# Minibinder mutations at the interface with ribose-5-phosphate isomerase

The target is a bacterial ribose-5-phosphate isomerase.

Target sequence: MAERVIAGSDHAGLHLRAEAVKVARAAGFDVEDLGPFTGESVDYPDYARQVAEAVAAGRARLGILVCGTGIGMSISANKVHGIRAAHCVTEFDARMARAHNDANVLCMGERVLGLGVAAAVVKAFLETPFEGGRHQRRVDKIGALER

Starting binder sequence: NNGERVLLTEKELNEELARFIYHWMEKRNMSDAQLDNVGKYIDQVVAEFREYMDEKGYVVASASYLKKMYRRIAKKVARVYRDHAKILNQ

In silico complex, binder last:
């Protein structure tokens, strides 16, 4: 049974979201793409909430969010309990976010990354396992801040 | 009879229909010529979307209302699909 990835963006992130969907499908994930699909202006927190809630509830293993810079998406997603959204610019960011921080939502900026770099960032995020061990204790402390 | 069904706002319905149209086009790997003529598919898409709404437990919007919405958004969805298909097929 294929693991599920859920993706969303605002109107500024349409192309990078498509690239992320392509990479996730190529990696064997069952991808739920929330859109948007018209190009009309939308409010990025609405998409961040939907993706983050699906991940927090276990309906998707990982989430991907794109906006102009990726920053608004990470801020919004991190308001949802249980979410560790990582704003990533490099492949190294994505690898470390997964390996050390058990990040469960990737955030990227369409005005920041080209399609090729974004593909590498997404691939690293999706394929890198959490290392556990001493990192688990620190992740637990992050979760405790949500009180 | 609709007390247990989910009533979508106009915004939510627009988003659901846009997503449905996109995947309808994707499933058929629609050509540029077909995408330039989205009006041709209005009856089929709306009928299938109404079935989808029923299956999902939504209050099913009227065909006439959905056709008006389709006319407003279908070309916009086709533009997004065309751009995405270019990326997805590279």
């Amino acid at each position: 049974m294929a693991e599920r990835v859920i993706a969303g963006s605002d109107h500024a992130g349409l192309h990078l979201r498509a690239e992320a969907v392509k990479v996730a499908r190529a990696a064997g994930f069952d991808v739920e793409d929330l859109g948007p699909f018209t190009g009309e202006s939308v409010d990025y927190p609405d998409y961040a909430r939907q993706v983050a809630e699906a991940v927090a509830a276990g309906r998707a293993r990982l989430g991907i969010l794109v906006c102009g810079t990726g920053i608004g998406m990470s801020i919004s997603a991190n308001k949802v309990h249980g979410i560790r959204a990582a704003h990533c610019v490099t492949e190294f960011d994505a690898r470390m976010a997964r390996a050390h921080n058990d990040a469960n939502v990737l955030c990227m900026g369409e005005r920041v990354l080209g399609l090729g770099v974004a593909a590498a960032v997404v691939k690293a995020f999706l394929e890198t396992p959490f290392e556990g061990g001493r990192h688990q204790r620190r992740v637990d402390k992050i979760g405790a801040l949500e009180r | 009879n609709n007390g247990e069904r989910v009533l979508l706002t106009e915004k939510e319905l627009n988003e659901e229909l846009a997503r449905f149209i996109y995947h309808w086009m994707e499933k058929r790997n629609m050509s540029d010529a077909q995408l330039d003529n989205v009006g041709k598919y209005i009856d089929q898409v709306v009928a299938e979307f109404r079935e989808y709404m029923d299956e999902k437990g939504y209050v099913v919007a009227s065909a006439s209302y959905l056709k008006k919405m389709y006319r407003r958004i279908a070309k916009k969805v086709a533009r997004v699909y065309r751009d995405h298909a270019k990326i997805l097929n590279q």

All structures here are models, and the effects on binding are computed from them and have not been tested experimentally.

## Round 1: G39E, V80Q and N89Q

If G39E, V80Q and N89Q were made together, binding to the target would probably be severely compromised. Only position 80, in binder helix 4, contacts the target. V80 lies against target loop residues F37 and T38, whereas the longer, polar Q80 meets L14 and F37 and hydrogen bonds to the P36 backbone.

Other contacts shift too. Binder D83 and H84 gain target H15, and I87 gains target L115. Binder K11 loses its salt bridge to target D46, K76 its packing with target E40, and H84 its hydrogen bond to the target L14 backbone. Glutamine may unseat the helix, although the three mutations are not separated. The starting design remains the parent.

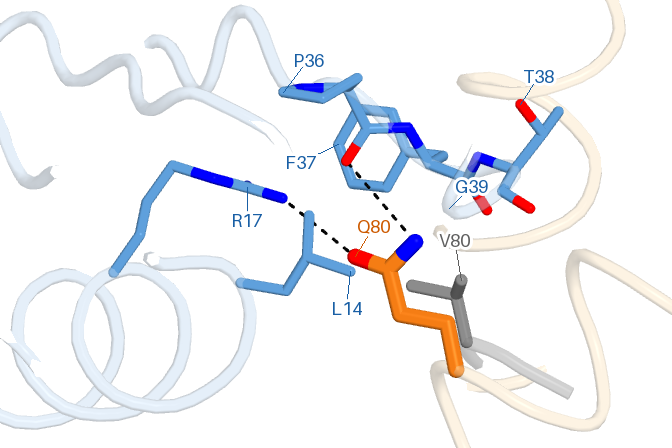
V80Q near target L14, P36, F37 and T38, with the old side chain in gray, the new one in orange and target residues in blue. These views use one predicted model apiece and draw its polar contacts as dashes; only those that persist from model to model count as bonds in the text.

## Round 2: E15R

Our calculations indicate that E15R is roughly neutral toward complex formation. In binder helix 1, E15 only grazes target Y47, and arginine likewise just brushes Y47 and Q50. Binder R19 gains a salt bridge to target E32, while binder K11 loses its bridge to D46. Position 15 seems too peripheral for its charge to matter, and the mutation is not kept.

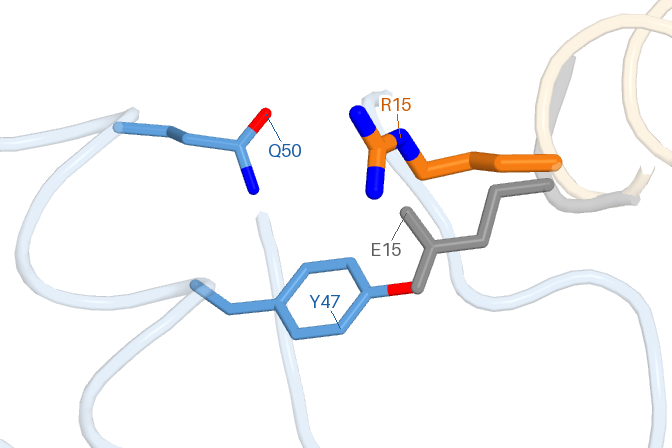
E15R beside target Y47 and Q50.

## Round 3: E26R

The E26R variant and the parent are predicted to bind about equally well. E26, in binder helix 1, forms a salt bridge with target R25, and the mutation replaces this pair with neighboring positive charges. The lack of a penalty suggests that the bridge contributes little, perhaps because water screens the charges. The parent keeps E26.

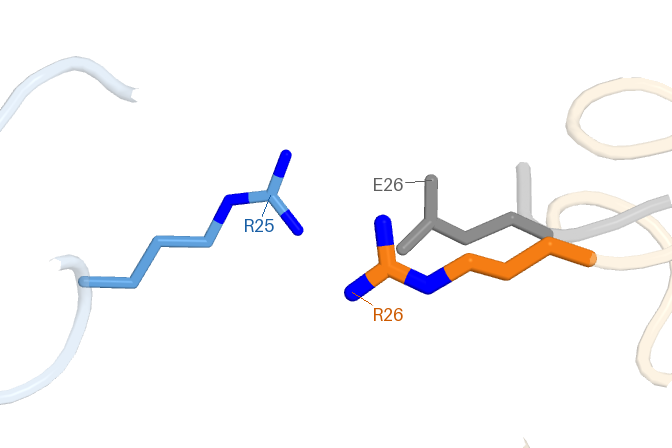
E26R beside target R25.

## Round 4: V77M

In comparison to the parent, the binder carrying V77M shows a large loss of predicted affinity. V77, in binder helix 4, makes only glancing contact with target F37 and T38. With methionine, the complex cannot be modeled reliably, so its contacts are unknown. The longer side chain may crowd the target loop or disturb the binder's own helix packing. V77 stays.

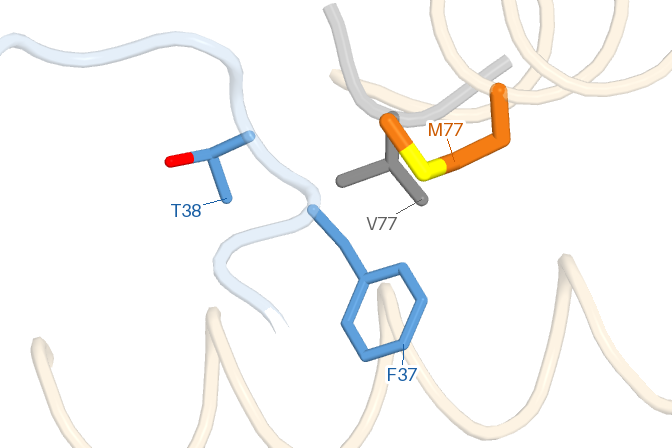
V77M with target F37 and T38.

## Round 5: L88M

Seemingly, the L88M variant's predicted affinity is higher than the parent's. Near the end of binder helix 4, L88 contacts only target K22. Methionine retains that contact and extends to A18 and V21 on the same target helix. Its unbranched, flexible side chain probably covers this nonpolar patch better than leucine does.

In addition, binder R72 gains a salt bridge to target E40, and binder D83 now rests against target H15 and hydrogen bonds to it. The L88M variant becomes the parent.

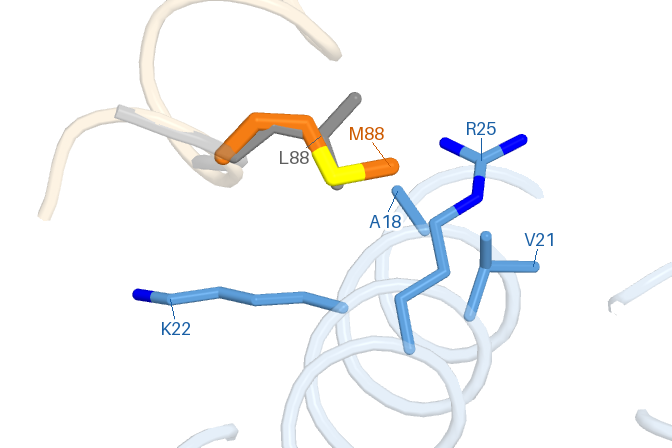
L88M with target A18, V21, K22 and R25.

## Round 6: Y22F, V80A and H84F

Making Y22F, V80A and H84F together would probably weaken binding greatly. In binder helix 1, F22 preserves the contact that Y22 makes with target F37. In helix 4, A80 scarcely reaches target F37 and T38, which valine covers. F84 gives up the histidine's hydrogen bond to the target L14 backbone, keeps A18 and adds V21.

Binder M88 also loses target A18, and binder R72 loses its bridge to E40. Thinner packing at position 80 is a plausible cause, but no mutation is isolated here. None is carried forward.

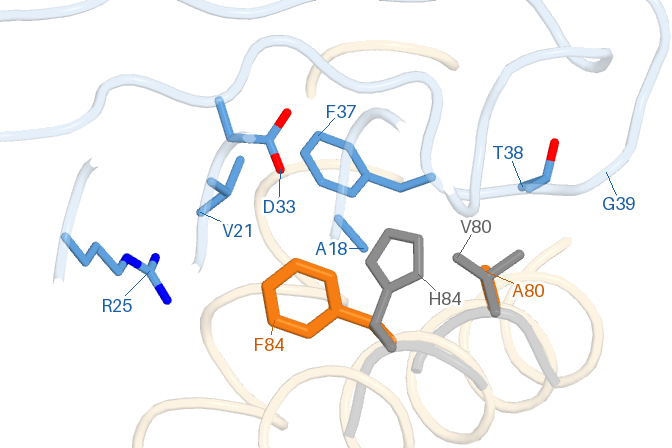
H84F and V80A with target residues including A18, V21, F37 and T38.

## Round 7: R19A

The calculations indicate that R19A disfavors complex formation. R19, in binder helix 1, lies against target F37 and hydrogen bonds to the target L34 backbone. Alanine still contacts F37 but has no side-chain donor. The cost probably reflects the loss of a long polar arm that ties the helix to the target. R19 is retained.

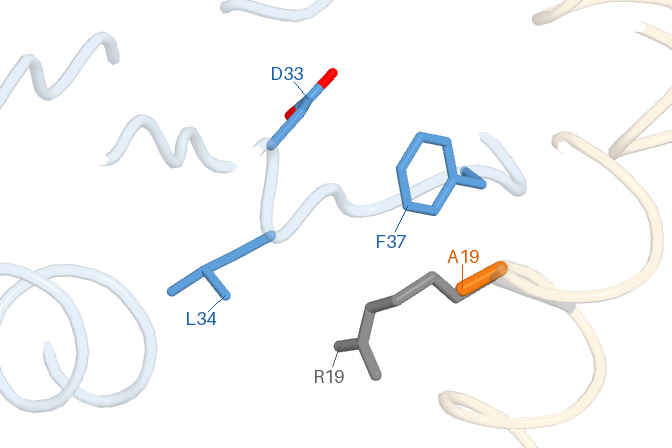
R19A with target D33, L34 and F37.

## Round 8: D83E

Set against the parent, the D83E variant is expected to bind about the same. In binder helix 4, D83 both packs with and hydrogen bonds to target H15. Glutamate, one methylene longer, loses the packing but keeps the hydrogen bond. Either carboxylate appears to suit the histidine, and the parent is unchanged.

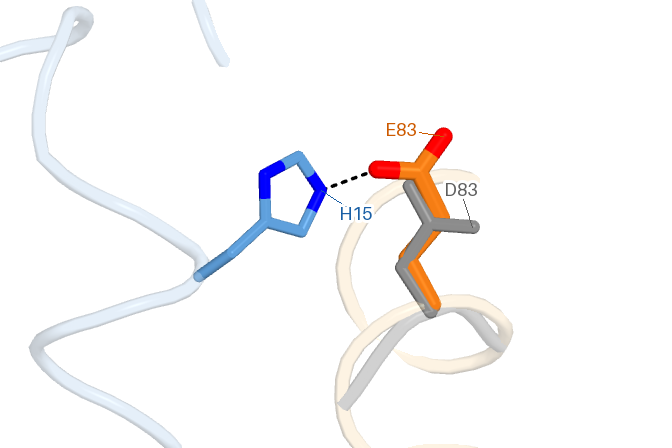
D83E beside target H15.

## Round 9: N14K, D83E and H84F

Compared with the parent, the binder carrying N14K, D83E and H84F shows a gain in predicted affinity. In binder helix 1, N14 only skims target E40, whereas lysine has the reach and charge to form a salt bridge with it. E83 again hydrogen bonds to target H15. F84 trades the hydrogen bond to the target L14 backbone for packing across L14, R17 and A18, a surface that can suit a nonpolar ring. Binder R19 adds packing with target L34, while binder R72 loses its bridge to E40.

Because D83E alone is neutral, the gain probably comes from K14, F84 or the combination. F84 also appears in round 6, where it sits differently and accompanies A80 and F22, so its value may depend on its neighbors. All three mutations enter the parent.

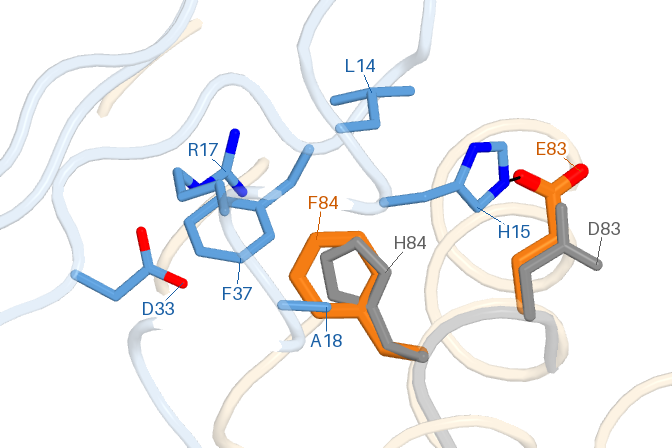
H84F and D83E with target residues including L14, H15, R17 and A18.

## Round 10: K14R, E26I and K76H

With K14R, E26I and K76H, the modeled affinity appears far lower than the parent's. Although still positive, binder R14 does not hold the salt bridge to target E40, and I26 cannot pair with target R25. In binder helix 4, K76 lies along target T38 and E40 and forms a salt bridge with E40. The shorter, mostly uncharged histidine keeps only T38.

Round 3 suggests that the R25 bridge is dispensable, which points to the loss of both lysine partners of E40 as the likelier cause. The individual effects remain unresolved, and the parent stands.

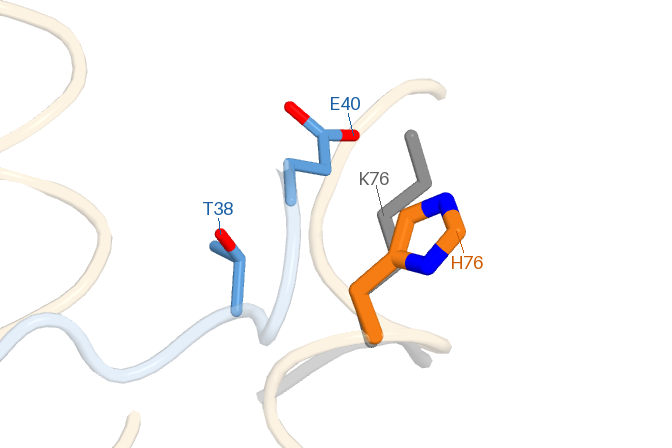
K76H with target T38 and E40.

## Round 11: V80I

If V80I were made, binding would probably be almost untouched. Binder I80 sits against target F37 and T38 just as valine does. Both residues are branched and nonpolar, unlike the glutamine and small alanine in the poorly ranked combinations of rounds 1 and 6. The extra carbon brings no evident benefit, so V80 stays.

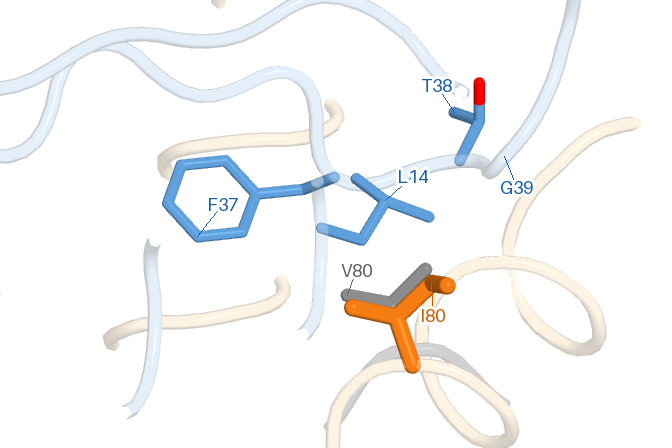
V80I with target L14, F37, T38 and G39.

## Round 12: Y65K

Our calculations suggest that Y65K has little effect on complex formation. Position 65 belongs to binder helix 4, but neither tyrosine nor lysine makes a lasting contact with the target. This probably explains why such a large change in chemistry is tolerated. It is not adopted.

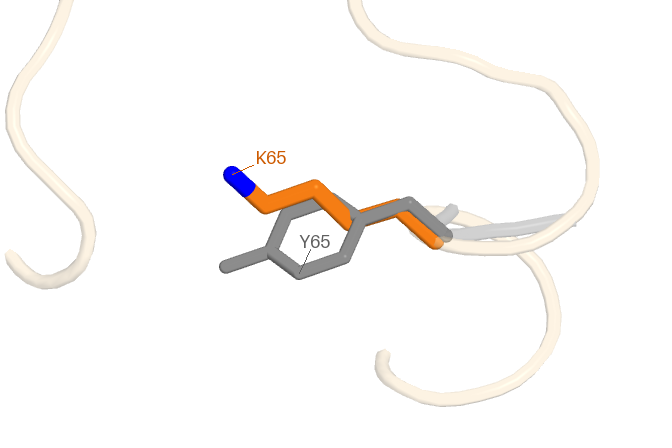
Y65K, with no target residue near enough to show.

## Round 13: V6R, E16H and Q44E

The variant with V6R, E16H and Q44E is predicted to bind much as the parent does. These positions lie in a binder loop, helix 1 and helix 3, respectively, and none engages the target before or after mutation. Altering charge away from the contact surface seems to achieve little, and the parent is kept.

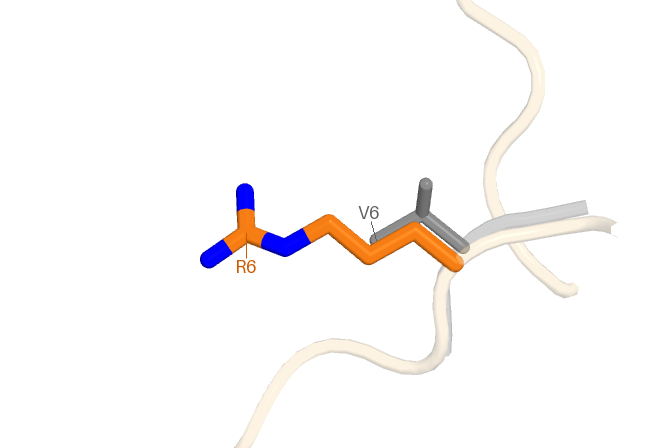
V6R, with no target residue close enough to draw.

## Round 14: M53L, F84H and M88L

Relative to the parent, the binder carrying M53L, F84H and M88L shows a loss of computed affinity. Position 53, in binder helix 3, is off the interface with either residue, and the other mutations restore starting residues. H84 recovers its hydrogen bond to the target L14 backbone and keeps A18, but loses the ring's packing with L14 and R17. L88 withdraws from target A18 and V21, leaving only K22.

Reduced nonpolar coverage of the target helix is the likely explanation. This agrees with round 5 but does not establish a separate contribution for F84. The parent is unchanged.

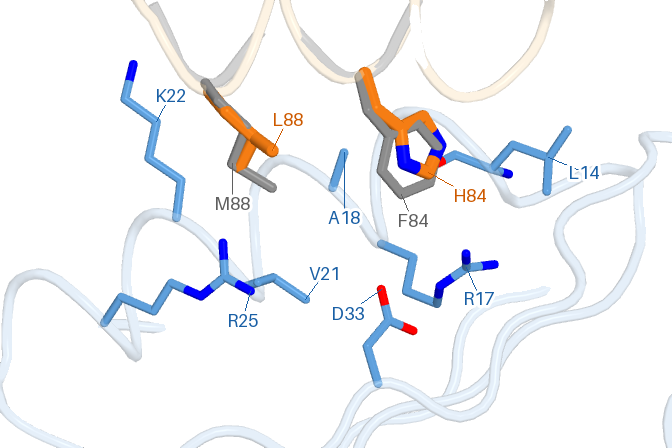
F84H and M88L with target residues including L14, R17, A18, V21 and K22.

## Round 15: A47P

The A47P variant's predicted affinity is seemingly about the same as the parent's. Position 47, in binder helix 3, has no persistent target contact with either residue. Proline often disrupts helices, so a neutral binding prediction should not be read as evidence that folding is unaffected. A47 is retained.

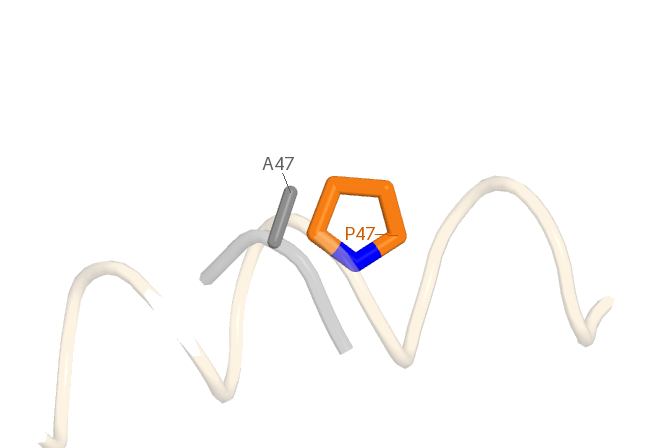
A47P, with no target residue within drawing range.

## Round 16: D54K

Introducing D54K would probably leave binding essentially as it is. This charge reversal also falls in binder helix 3, where neither aspartate nor lysine finds a stable partner on the target. The parent keeps D54.

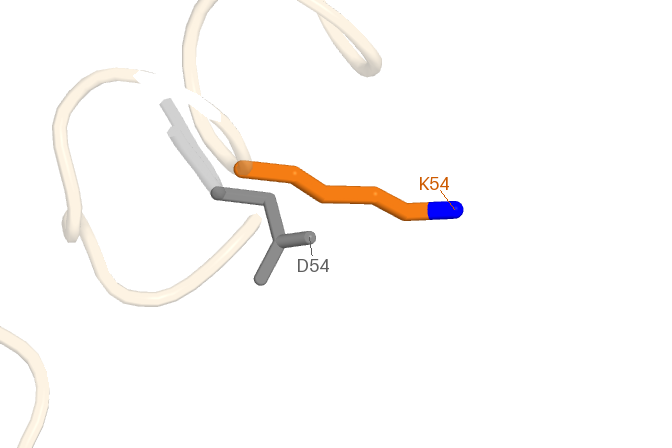
D54K, with no target residue near enough to appear.

## Round 17: A18R

The calculations indicate that A18R strongly disfavors complex formation. Binder A18, in helix 1, is in only light contact with target F37 and T38. The arginine variant yields no trustworthy binding arrangement, so its contacts cannot be assigned. As with V77, a light contact may mark a tight space beside the target loop with no room for a longer side chain. A18 stays.

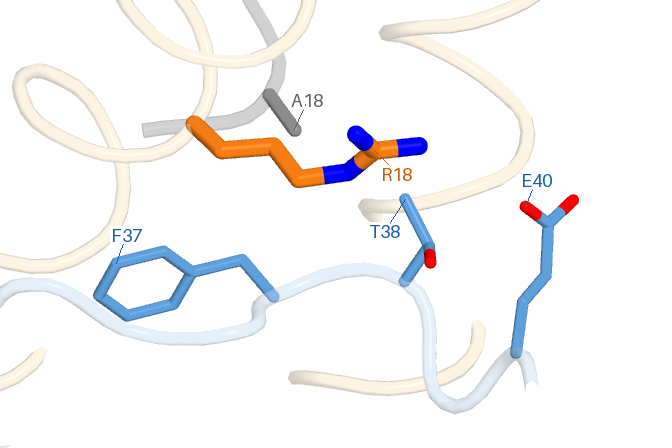
A18R laid onto the parent's pose, with target F37, T38 and E40.

## Round 18: T9S, E15A and N89Q

The variant with T9S, E15A and N89Q and the parent are expected to bind similarly. Binder loop position 9 and helix 4 position 89 remain clear of the target, and A15 grazes target Y47 as glutamate does. Binder R19 loses its hydrogen bond and packing with target L34 but gains a salt bridge to target E32. That exchange may compensate in a way that alanine in round 7 cannot. These mutations are not kept.

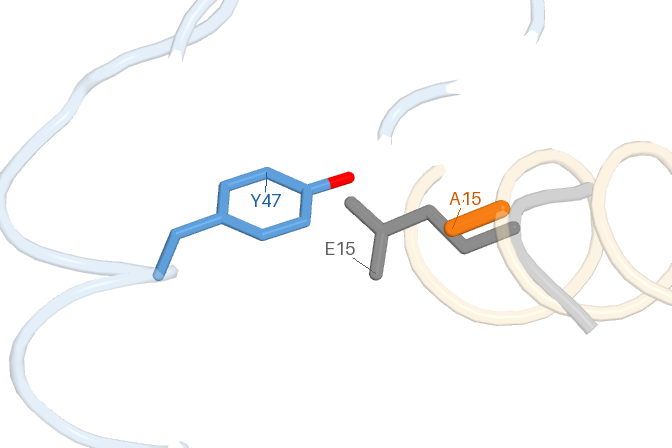
E15A beside target Y47.

## The resulting design

The best design overall is the round 9 variant, which carries N14K, D83E, H84F and L88M. It is predicted to bind far better than the starting design, and its interface is modeled with confidence.

Final binder sequence: NNGERVLLTEKELKEELARFIYHWMEKRNMSDAQLDNVGKYIDQVVAEFREYMDEKGYVVASASYLKKMYRRIAKKVARVYREFAKIMNQ

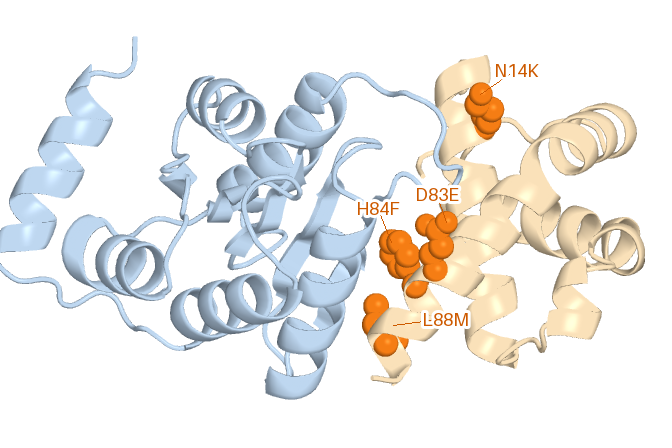
The whole final complex, with the target in pale blue, the binder in pale orange and side chains that differ from the start as orange spheres.

## What the predictions favor against this target

The predictions favor nonpolar coverage of the target helix spanning L14 to K22 by the end of binder helix 4. Methionine at 88 has the clearest support, while phenylalanine at 84 is favored only as part of a combination. Binder I87 adds packing with target H15, A18 and E19, and I87 and Q90 hydrogen bond to target K22 through their backbones, although neither position is varied. Either acidic residue at binder position 83 serves target H15.

At the target's F37 and T38 loop, the models favor valine or isoleucine at binder position 80, with the ring of Y22 alongside F37. Arginine at 19 provides a polar link to target L34 or E32, and lysines at 14 and 76 pair with target E40. The charges at binder positions 15 and 26 seem to matter little, as do the changes tried away from the interface in neutral rounds.

The main thing to avoid is a longer side chain at binder position 18 or 77, where arginine and methionine each cause a large predicted loss. Truncating R19 is also disfavored. On the weaker evidence of combined mutations, so are a polar or very small residue at 80 and removing both lysines that face target E40.